The starting design is a helical minibinder of 66 residues that lays its second helix against a bacterial acyl carrier protein.

Target: MDNQEIQNQVFAIISEKLDKKVSEISEKLNKNVSEISLMNDLGADSLDSVELVMGLEEKFDISIEDEKVEELKTIGDIVSYISANITTKG

Starting binder: SPEIKRAIRELAEEIEERPREGKRDLKELEERGESGEVIREFRELLLRLMYALKGIWQIARALEKQ

Modelled complex:
């Protein structure tokens, strides 16, 4: 699974869990999608972050340590982590 | 055992809706002007619940791989 496919799936999960369309927000903010902050740009709080991470764990069949949840602050952080963890598992 | 794996998954699926319900209740409490201390306490309980649910799902997935 390449990074673009991972990014697309991450977008879908974020949109679902946060009820936000990531592509529209990216265009409004004139930001690369990977630079979009979950908290600052999408309004996610700590509850949203855990729910999102659980969705990512289910989708990609990985385990994300509780301590890591707070470290995944941007969409790019998430995509990079998943890409590295799928490769390591597989 | 396959029955234990299924029971754990069914439990996780059944309680997965609880965090969504709790978040709606939290928003309702905020809209009613509930005290900041009550809001903070409720949020903390929800966060603990969500991490517990996360752990339950991690266990369920690990058992499926055995």
């Amino acid at each position: 699974m390449d990074n673009q496919e991972i990014q697309n799936q991450v977008f879908a999960i974020i949109s679902e869990k946060l009820d936000k369309k990531v592509s529209e927000i990216s265009e409004k903010l004139n930001k690369n999608v990977s630079e979009i902050s979950l908290m600052n740009d999408l309004g996610a709080d700590s509850l949203d972050s855990v729910e999102l991470v659980m969705g990512l764990e289910e989708k990609f069949d990985i385990s994300i340590e509780d301590e890591k949840v707070e470290e995944l602050k941007t969409i790019g952080d998430i995509v990079s982590y998943i890409s590295a963890n799928i490769t390591t598992k597989g | 055992s396959p029955e234990i794996k299924r029971a754990i998954r069914e439990l996780a699926e059944e309680i997965e809706e609880r965090p969504r319900e709790g978040k709606r209740d939290l928003k309702e409490l905020e809209e009613r002007g509930e005290s900041g201390e009550v809001i903070r306490e409720f949020r903390e309980l929800l966060l603990r619940l969500m991490y517990a649910l996360k752990g339950i799902w991690q266990i369920a997935r690990a058992l499926e791989k055995q």

Along that helix, binder L46, L47, M50, Y51 and L53 cover a hydrophobic strip formed by target L47, V50 and M54. Acidic target residues border the strip and form salt bridges with binder R43, K54, R61 and K65, plus K23 from the first helix. Both chains have an L47, so watch whose is meant.

All structures and binding changes here are computed by a model, not measured. Each round makes its substitutions in the running best binder.

## Round 1: position 46

What happens with L to F at position 46, in the second helix?

Result: Predicted affinity is lower. Leucine rests against target L47, while phenylalanine only grazes it, suggesting that the rigid ring fits less well. A new salt bridge from binder R61 to target D61 does not make up the difference.

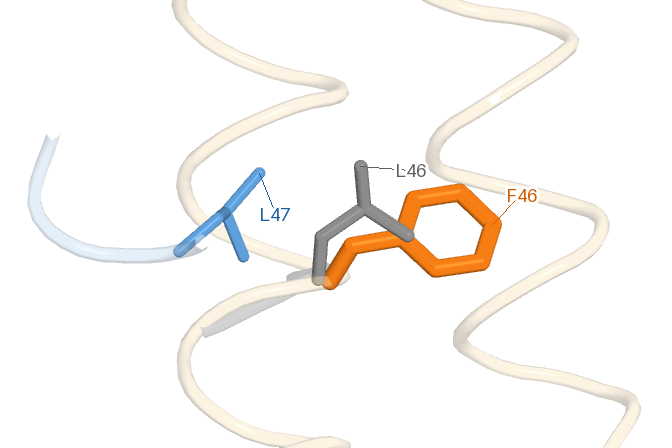
L to F at position 46 beside target L47, with the old side chain gray, the new one orange and the target blue. Throughout, dashed lines are the polar contacts of just the one model drawn; the discussion ignores those that don't recur across predictions.

## Round 2: positions 29 and 43

What about L to M at position 29 with R to Y at position 43?

Result: The pair outperforms the start in silico and becomes the running best. Position 43 trades a salt bridge with target D45 for packing across target D45, S46 and L47, plus hydrogen bonds to the backbone of the latter two. Position 29, in the first helix, makes no lasting contact, so tyrosine is the likelier contributor, though it is not tested alone.

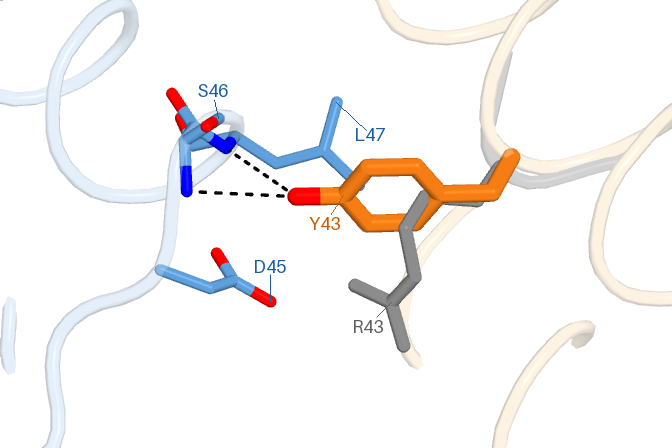
R to Y at position 43, with target D45, S46 and L47.

## Round 3: position 19

Does P to A at position 19, in the first helix, matter?

Result: Predicted affinity is higher, and A19 is carried forward. Neither residue steadily touches the target, so contacts do not explain the gain. Alanine may simply suit the helix better than proline.

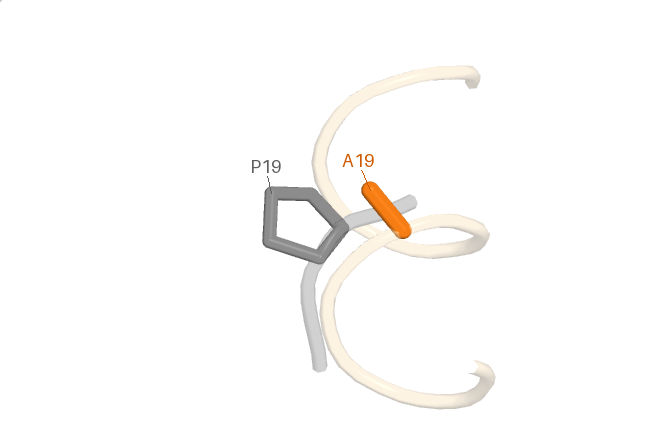
P to A at position 19, with the old binder laid onto the new pose and no target residue close enough to draw.

## Round 4: positions 47 and 61

How does L to F at position 47 fare with R to Q at position 61?

Result: This variant is far less likely to bind, by the model. Phenylalanine keeps leucine's contacts with target S46 and L47. Glutamine gives up arginine's packing and salt bridge with target E57 for a hydrogen bond to target D61. Lost charge, added bulk or both could be responsible.

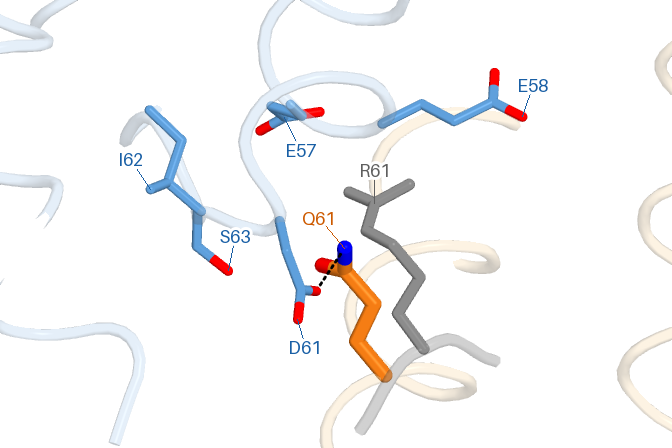
R to Q at position 61, with target E57, E58, D61, I62 and S63.

## Round 5: positions 47 and 51

What follows from L to A at position 47 and Y to F at position 51?

Result: Predicted affinity is much lower. Alanine loses target S46 and scarcely reaches target L47, while phenylalanine retains tyrosine's packing against target V50, D66 and V69. The shortened side chain is the visible suspect, but the missing hydroxyl may also count.

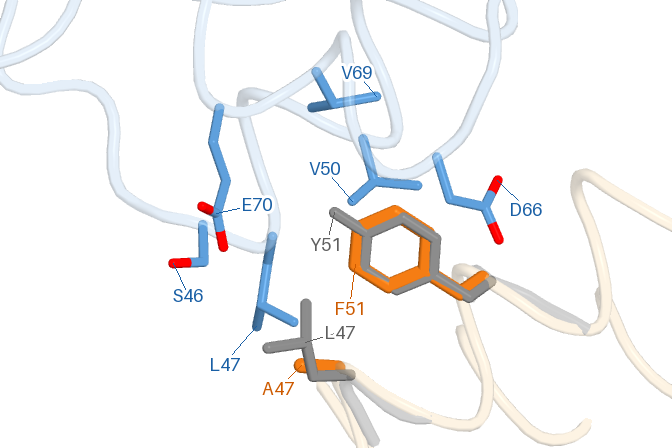
L to A at position 47 and Y to F at position 51, with target S46, L47, V50, D66 and V69.

## Round 6: position 46

What does L to D at position 46 do?

Result: The substitution is computed to be strongly unfavorable. Leucine lies against target L47, whereas the aspartate variant cannot be placed reliably. A negative charge probably suits neither that greasy neighbor nor the acidic surroundings.

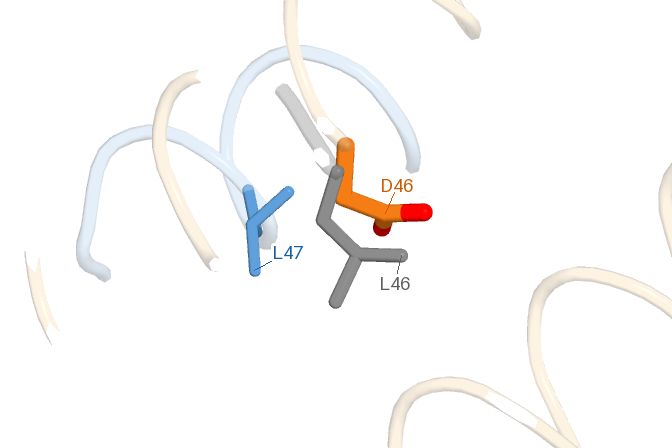
L to D at position 46, laid onto the earlier design's pose beside target L47.

## Round 7: positions 36 and 43

How about G to P at position 36 with Y to H at position 43?

Result: Predicted affinity is about unchanged, and the running best stays. Position 36, in the second helix, has no steady partner either way. Histidine keeps only the packing against target L47, which hints that tyrosine's backbone hydrogen bonds are dispensable, unless proline offsets their loss.

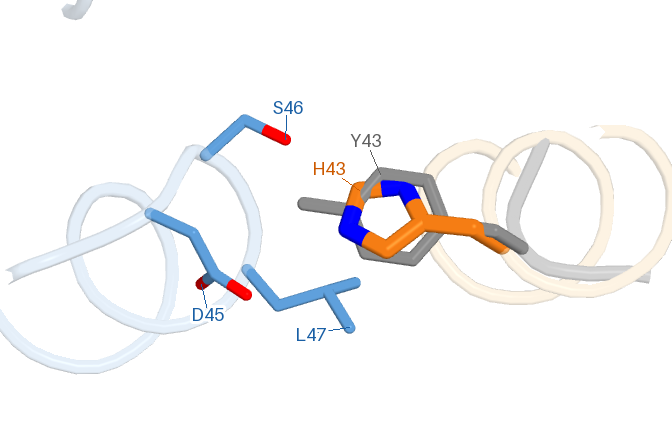
Y to H at position 43, with target D45, S46 and L47.

## Round 8: positions 51 and 54

What comes of Y to T at position 51 and K to H at position 54?

Result: The pair underperforms in silico by a wide margin. Threonine loses target V69 and just brushes V50 and D66. Histidine makes hydrogen bonds to target E57 and D66 where lysine makes salt bridges, and binder M50 loses target V50. Both packing and charge pairing appear to suffer.

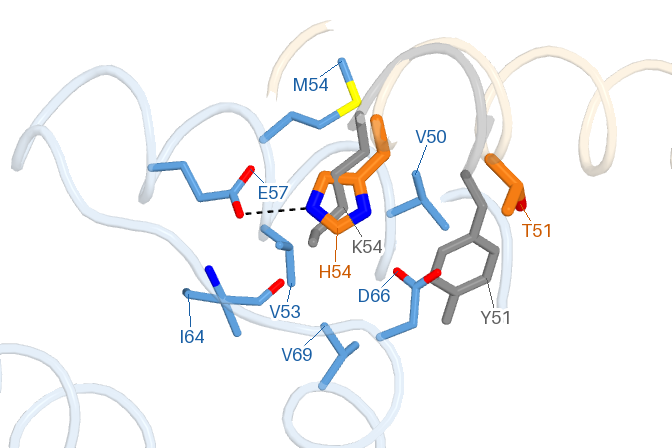
Y to T at position 51 and K to H at position 54, with target V50, M54, E57, D66 and V69.

## Round 9: positions 61 and 65

Near the second helix's end, what do R to V at position 61 and K to Y at position 65 do?

Result: By the model, binding is much less likely. The salt bridges to target E57 and D61 vanish, and neither new residue finds a steady partner. Binder Q58 also swaps its hydrogen bond to the target I64 backbone for one to S63. This acidic patch seems to prefer positive side chains.

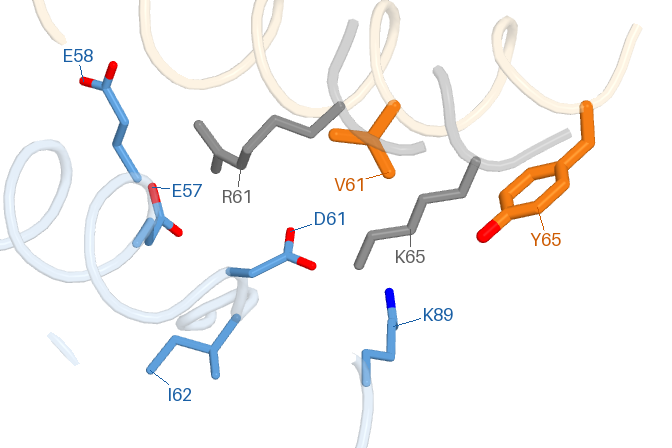
R to V at position 61 and K to Y at position 65, with target E57, E58, D61, I62 and K89.

## Round 10: positions 47 and 57

How do L to I at position 47 and W to F at position 57 compare with the running best?

Result: They underperform in silico. Isoleucine still meets target S46 and L47, and phenylalanine settles against target M54, which tryptophan hardly reaches. These contacts leave the loss unexplained.

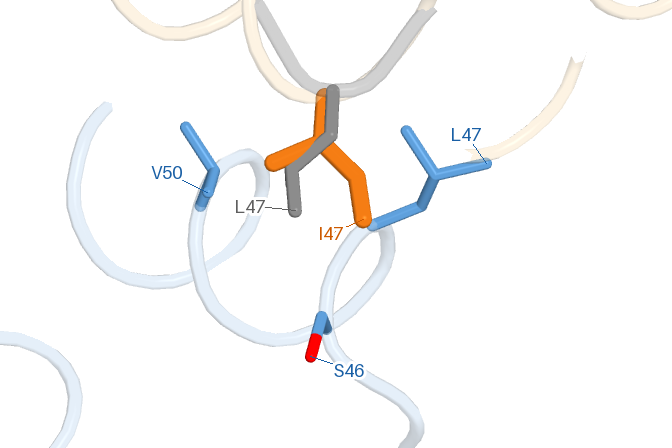
L to I at position 47, with target S46, L47 and V50.

## Round 11: positions 46 and 50

What about L to H at position 46 with M to L at position 50?

Result: The combination is computed to be unfavorable. Histidine still touches target L47, and binder L50 adds that same contact to methionine's packing against target V50 and E51. A polar ring may be a poorer partner for the target's leucine, though neither substitution is isolated.

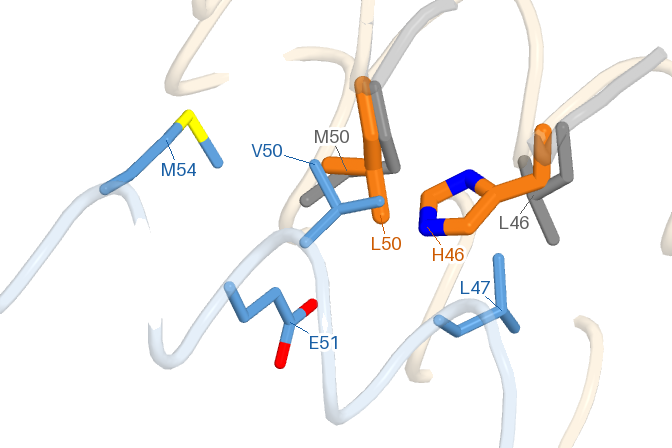
L to H at position 46 and M to L at position 50, with target L47, V50, E51 and M54.

## Round 12: position 47

What does L to Y at position 47 do alone?

Result: Predicted affinity is lower. Tyrosine contacts target S46 and L47 just as leucine does, so the difference may lie in shape or polarity.

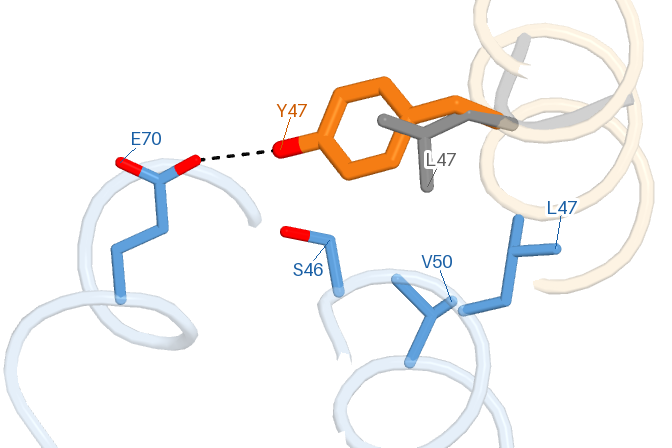
L to Y at position 47, with target S46, L47, V50 and E70.

## Round 13: positions 43 and 61

How do Y to W at position 43 and R to F at position 61 fare?

Result: The design is less likely to bind, by the model. Tryptophan keeps tyrosine's packing but hydrogen bonds to target D45 instead of the backbone of target S46 and L47. Phenylalanine leans on target E58, giving up the E57 salt bridge. Either lost polar interaction could matter.

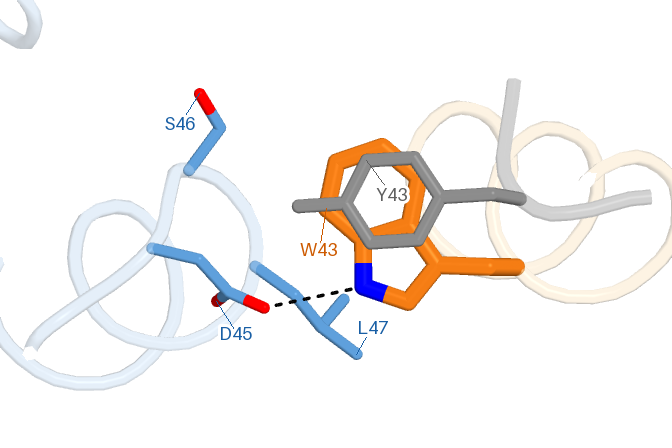
Y to W at position 43, with target D45, S46 and L47.

## Round 14: positions 47 and 54

What happens when L to I at position 47 joins K to Y at position 54?

Result: Predicted affinity is far lower. The model finds no dependable arrangement for the complex, so the new contacts are unknown. Tyrosine cannot reproduce lysine's salt bridges to target E57 and D66, a plausible cause, although isoleucine may contribute.

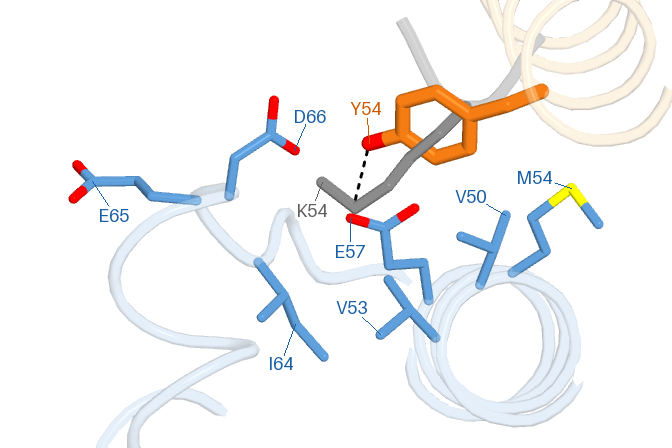
K to Y at position 54, with target V50, V53, M54, E57, I64 and D66.

## Round 15: positions 51 and 54

And Y to F at position 51 with K to L at position 54?

Result: This pair underperforms heavily in silico. Phenylalanine preserves the ring's contacts. Leucine sits against target V53, M54 and E57 but lacks lysine's salt bridges and its hydrogen bond to the target I64 backbone. Packing alone seems a poor replacement, though the two effects cannot be separated.

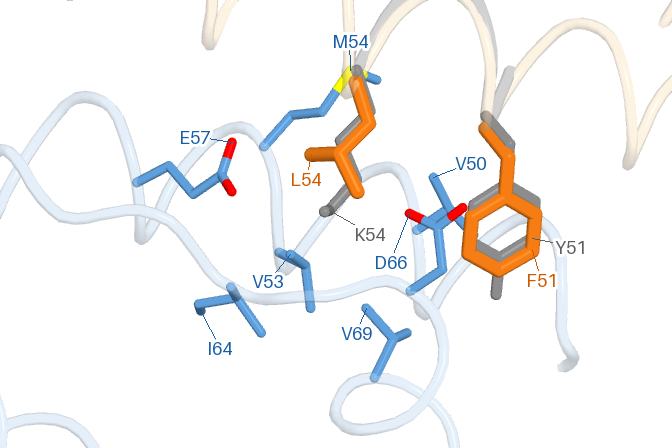
Y to F at position 51 and K to L at position 54, with target V50, V53, M54, E57, I64 and D66.

## Round 16: positions 46 and 61

What is the effect of L to M at position 46 with R to L at position 61?

Result: It is computed to be very unfavorable. Methionine maintains contact with target L47, while binder L61 loses arginine's hold on target E57 and finds no replacement. That points tentatively toward the missing charge.

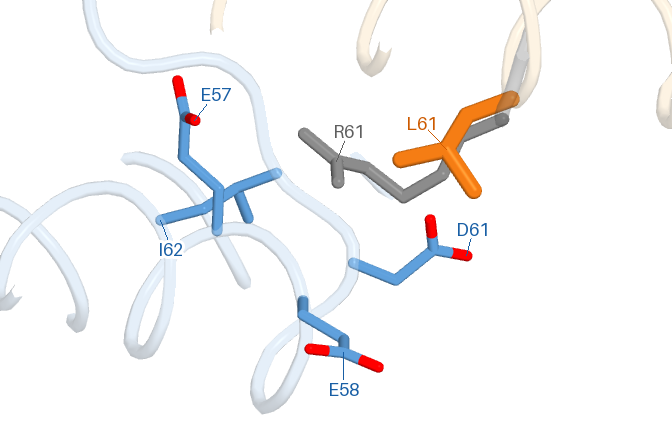
R to L at position 61, with target E57, E58, D61 and I62.

## Round 17: positions 23 and 47

What do K to H at position 23 and L to A at position 47 do together?

Result: The variant underperforms the running best in silico. Histidine trades lysine's salt bridge with target E51 for contacts with target D45 and L47, and alanine again barely reaches target L47. Binder Y43 loses its backbone hydrogen bonds and its packing against target D45. New salt bridges from binder R20 and K27 to target E51 and D48 apparently cannot compensate.

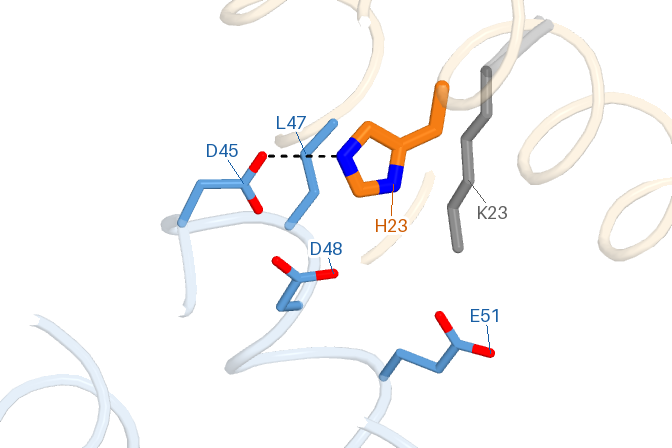
K to H at position 23, with target D45, L47, D48 and E51.

## Round 18: position 54

How does K to I at position 54 fare alone?

Result: The design is far less likely to bind, by the model. No reliable pose emerges. Isoleucine's side chain can neither pair with target E57 and D66 nor hydrogen bond to the I64 backbone, which suggests that these lysine contacts anchor the helix.

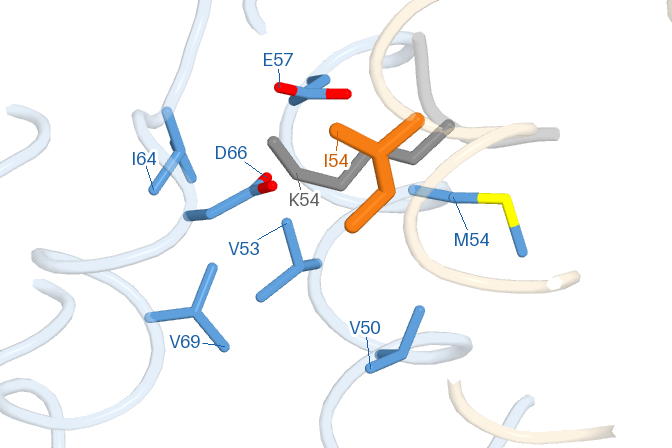
K to I at position 54, with target V50, V53, M54, E57, I64 and D66.

## Round 19: positions 15 and 57

What about I to T at position 15 with W to R at position 57?

Result: Predicted affinity is higher, and both substitutions join the running best. Where tryptophan only skims target M54, arginine lies against it and forms a salt bridge with target E58. Binder R61 loses its salt bridge to target E57 and gains contact with D61. Position 15, in the first helix, has no steady contact, so arginine is the likelier but unproven source of the gain.

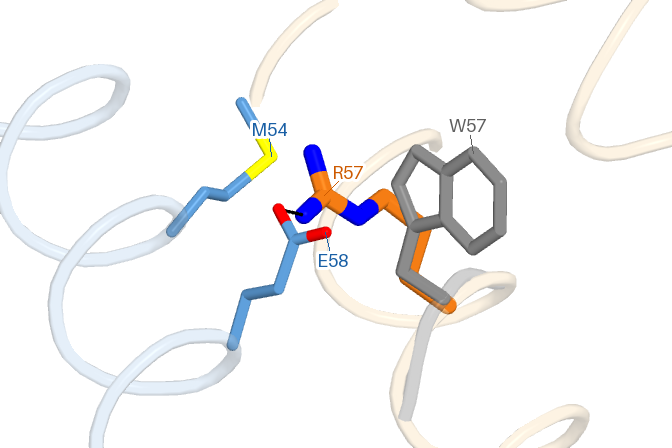
W to R at position 57, with target M54 and E58.

## What this target wants

The best design overall carries T15, A19, M29, Y43 and R57. Its predicted affinity is far higher than the start's, and its interface is modelled with confidence.

Final binder: SPEIKRAIRELAEETEERAREGKRDLKEMEERGESGEVIREFYELLLRLMYALKGIRQIARALEKQ

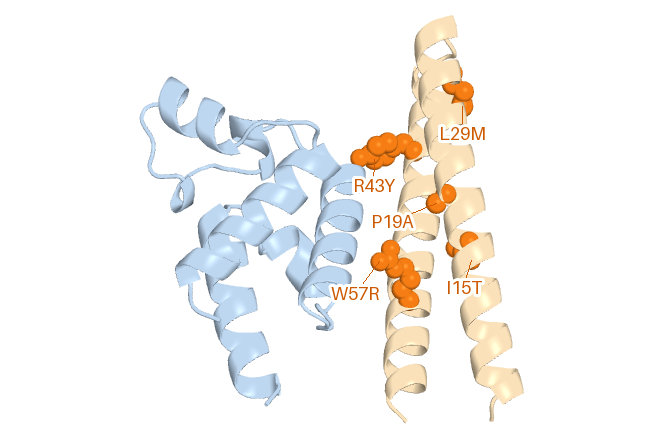
The final complex, with the target pale blue, the binder pale orange and side chains that differ from the start as orange spheres.

The predictions favor a helix with a hydrophobic face over target L47, V50 and M54. Leucine is preferred at binder positions 46 and 47, supported by M50, Y51 and L53. At position 43, tyrosine reaches the target's backbone, though histidine may serve about as well.

Around that face, the predictions favor long, positive side chains. Binder K54, bridging target E57 and D66, is the clearest case, since every variant replacing it fares far worse in silico. In the final design, binder R57 pairs with target E58, R61 and K65 with target D61, and K23 with target E51, although these positions change only in paired substitutions.

The model argues against an acid or a ring at position 46, against shrinking or enlarging the leucine at 47, and against uncharged residues at 54 and probably 61.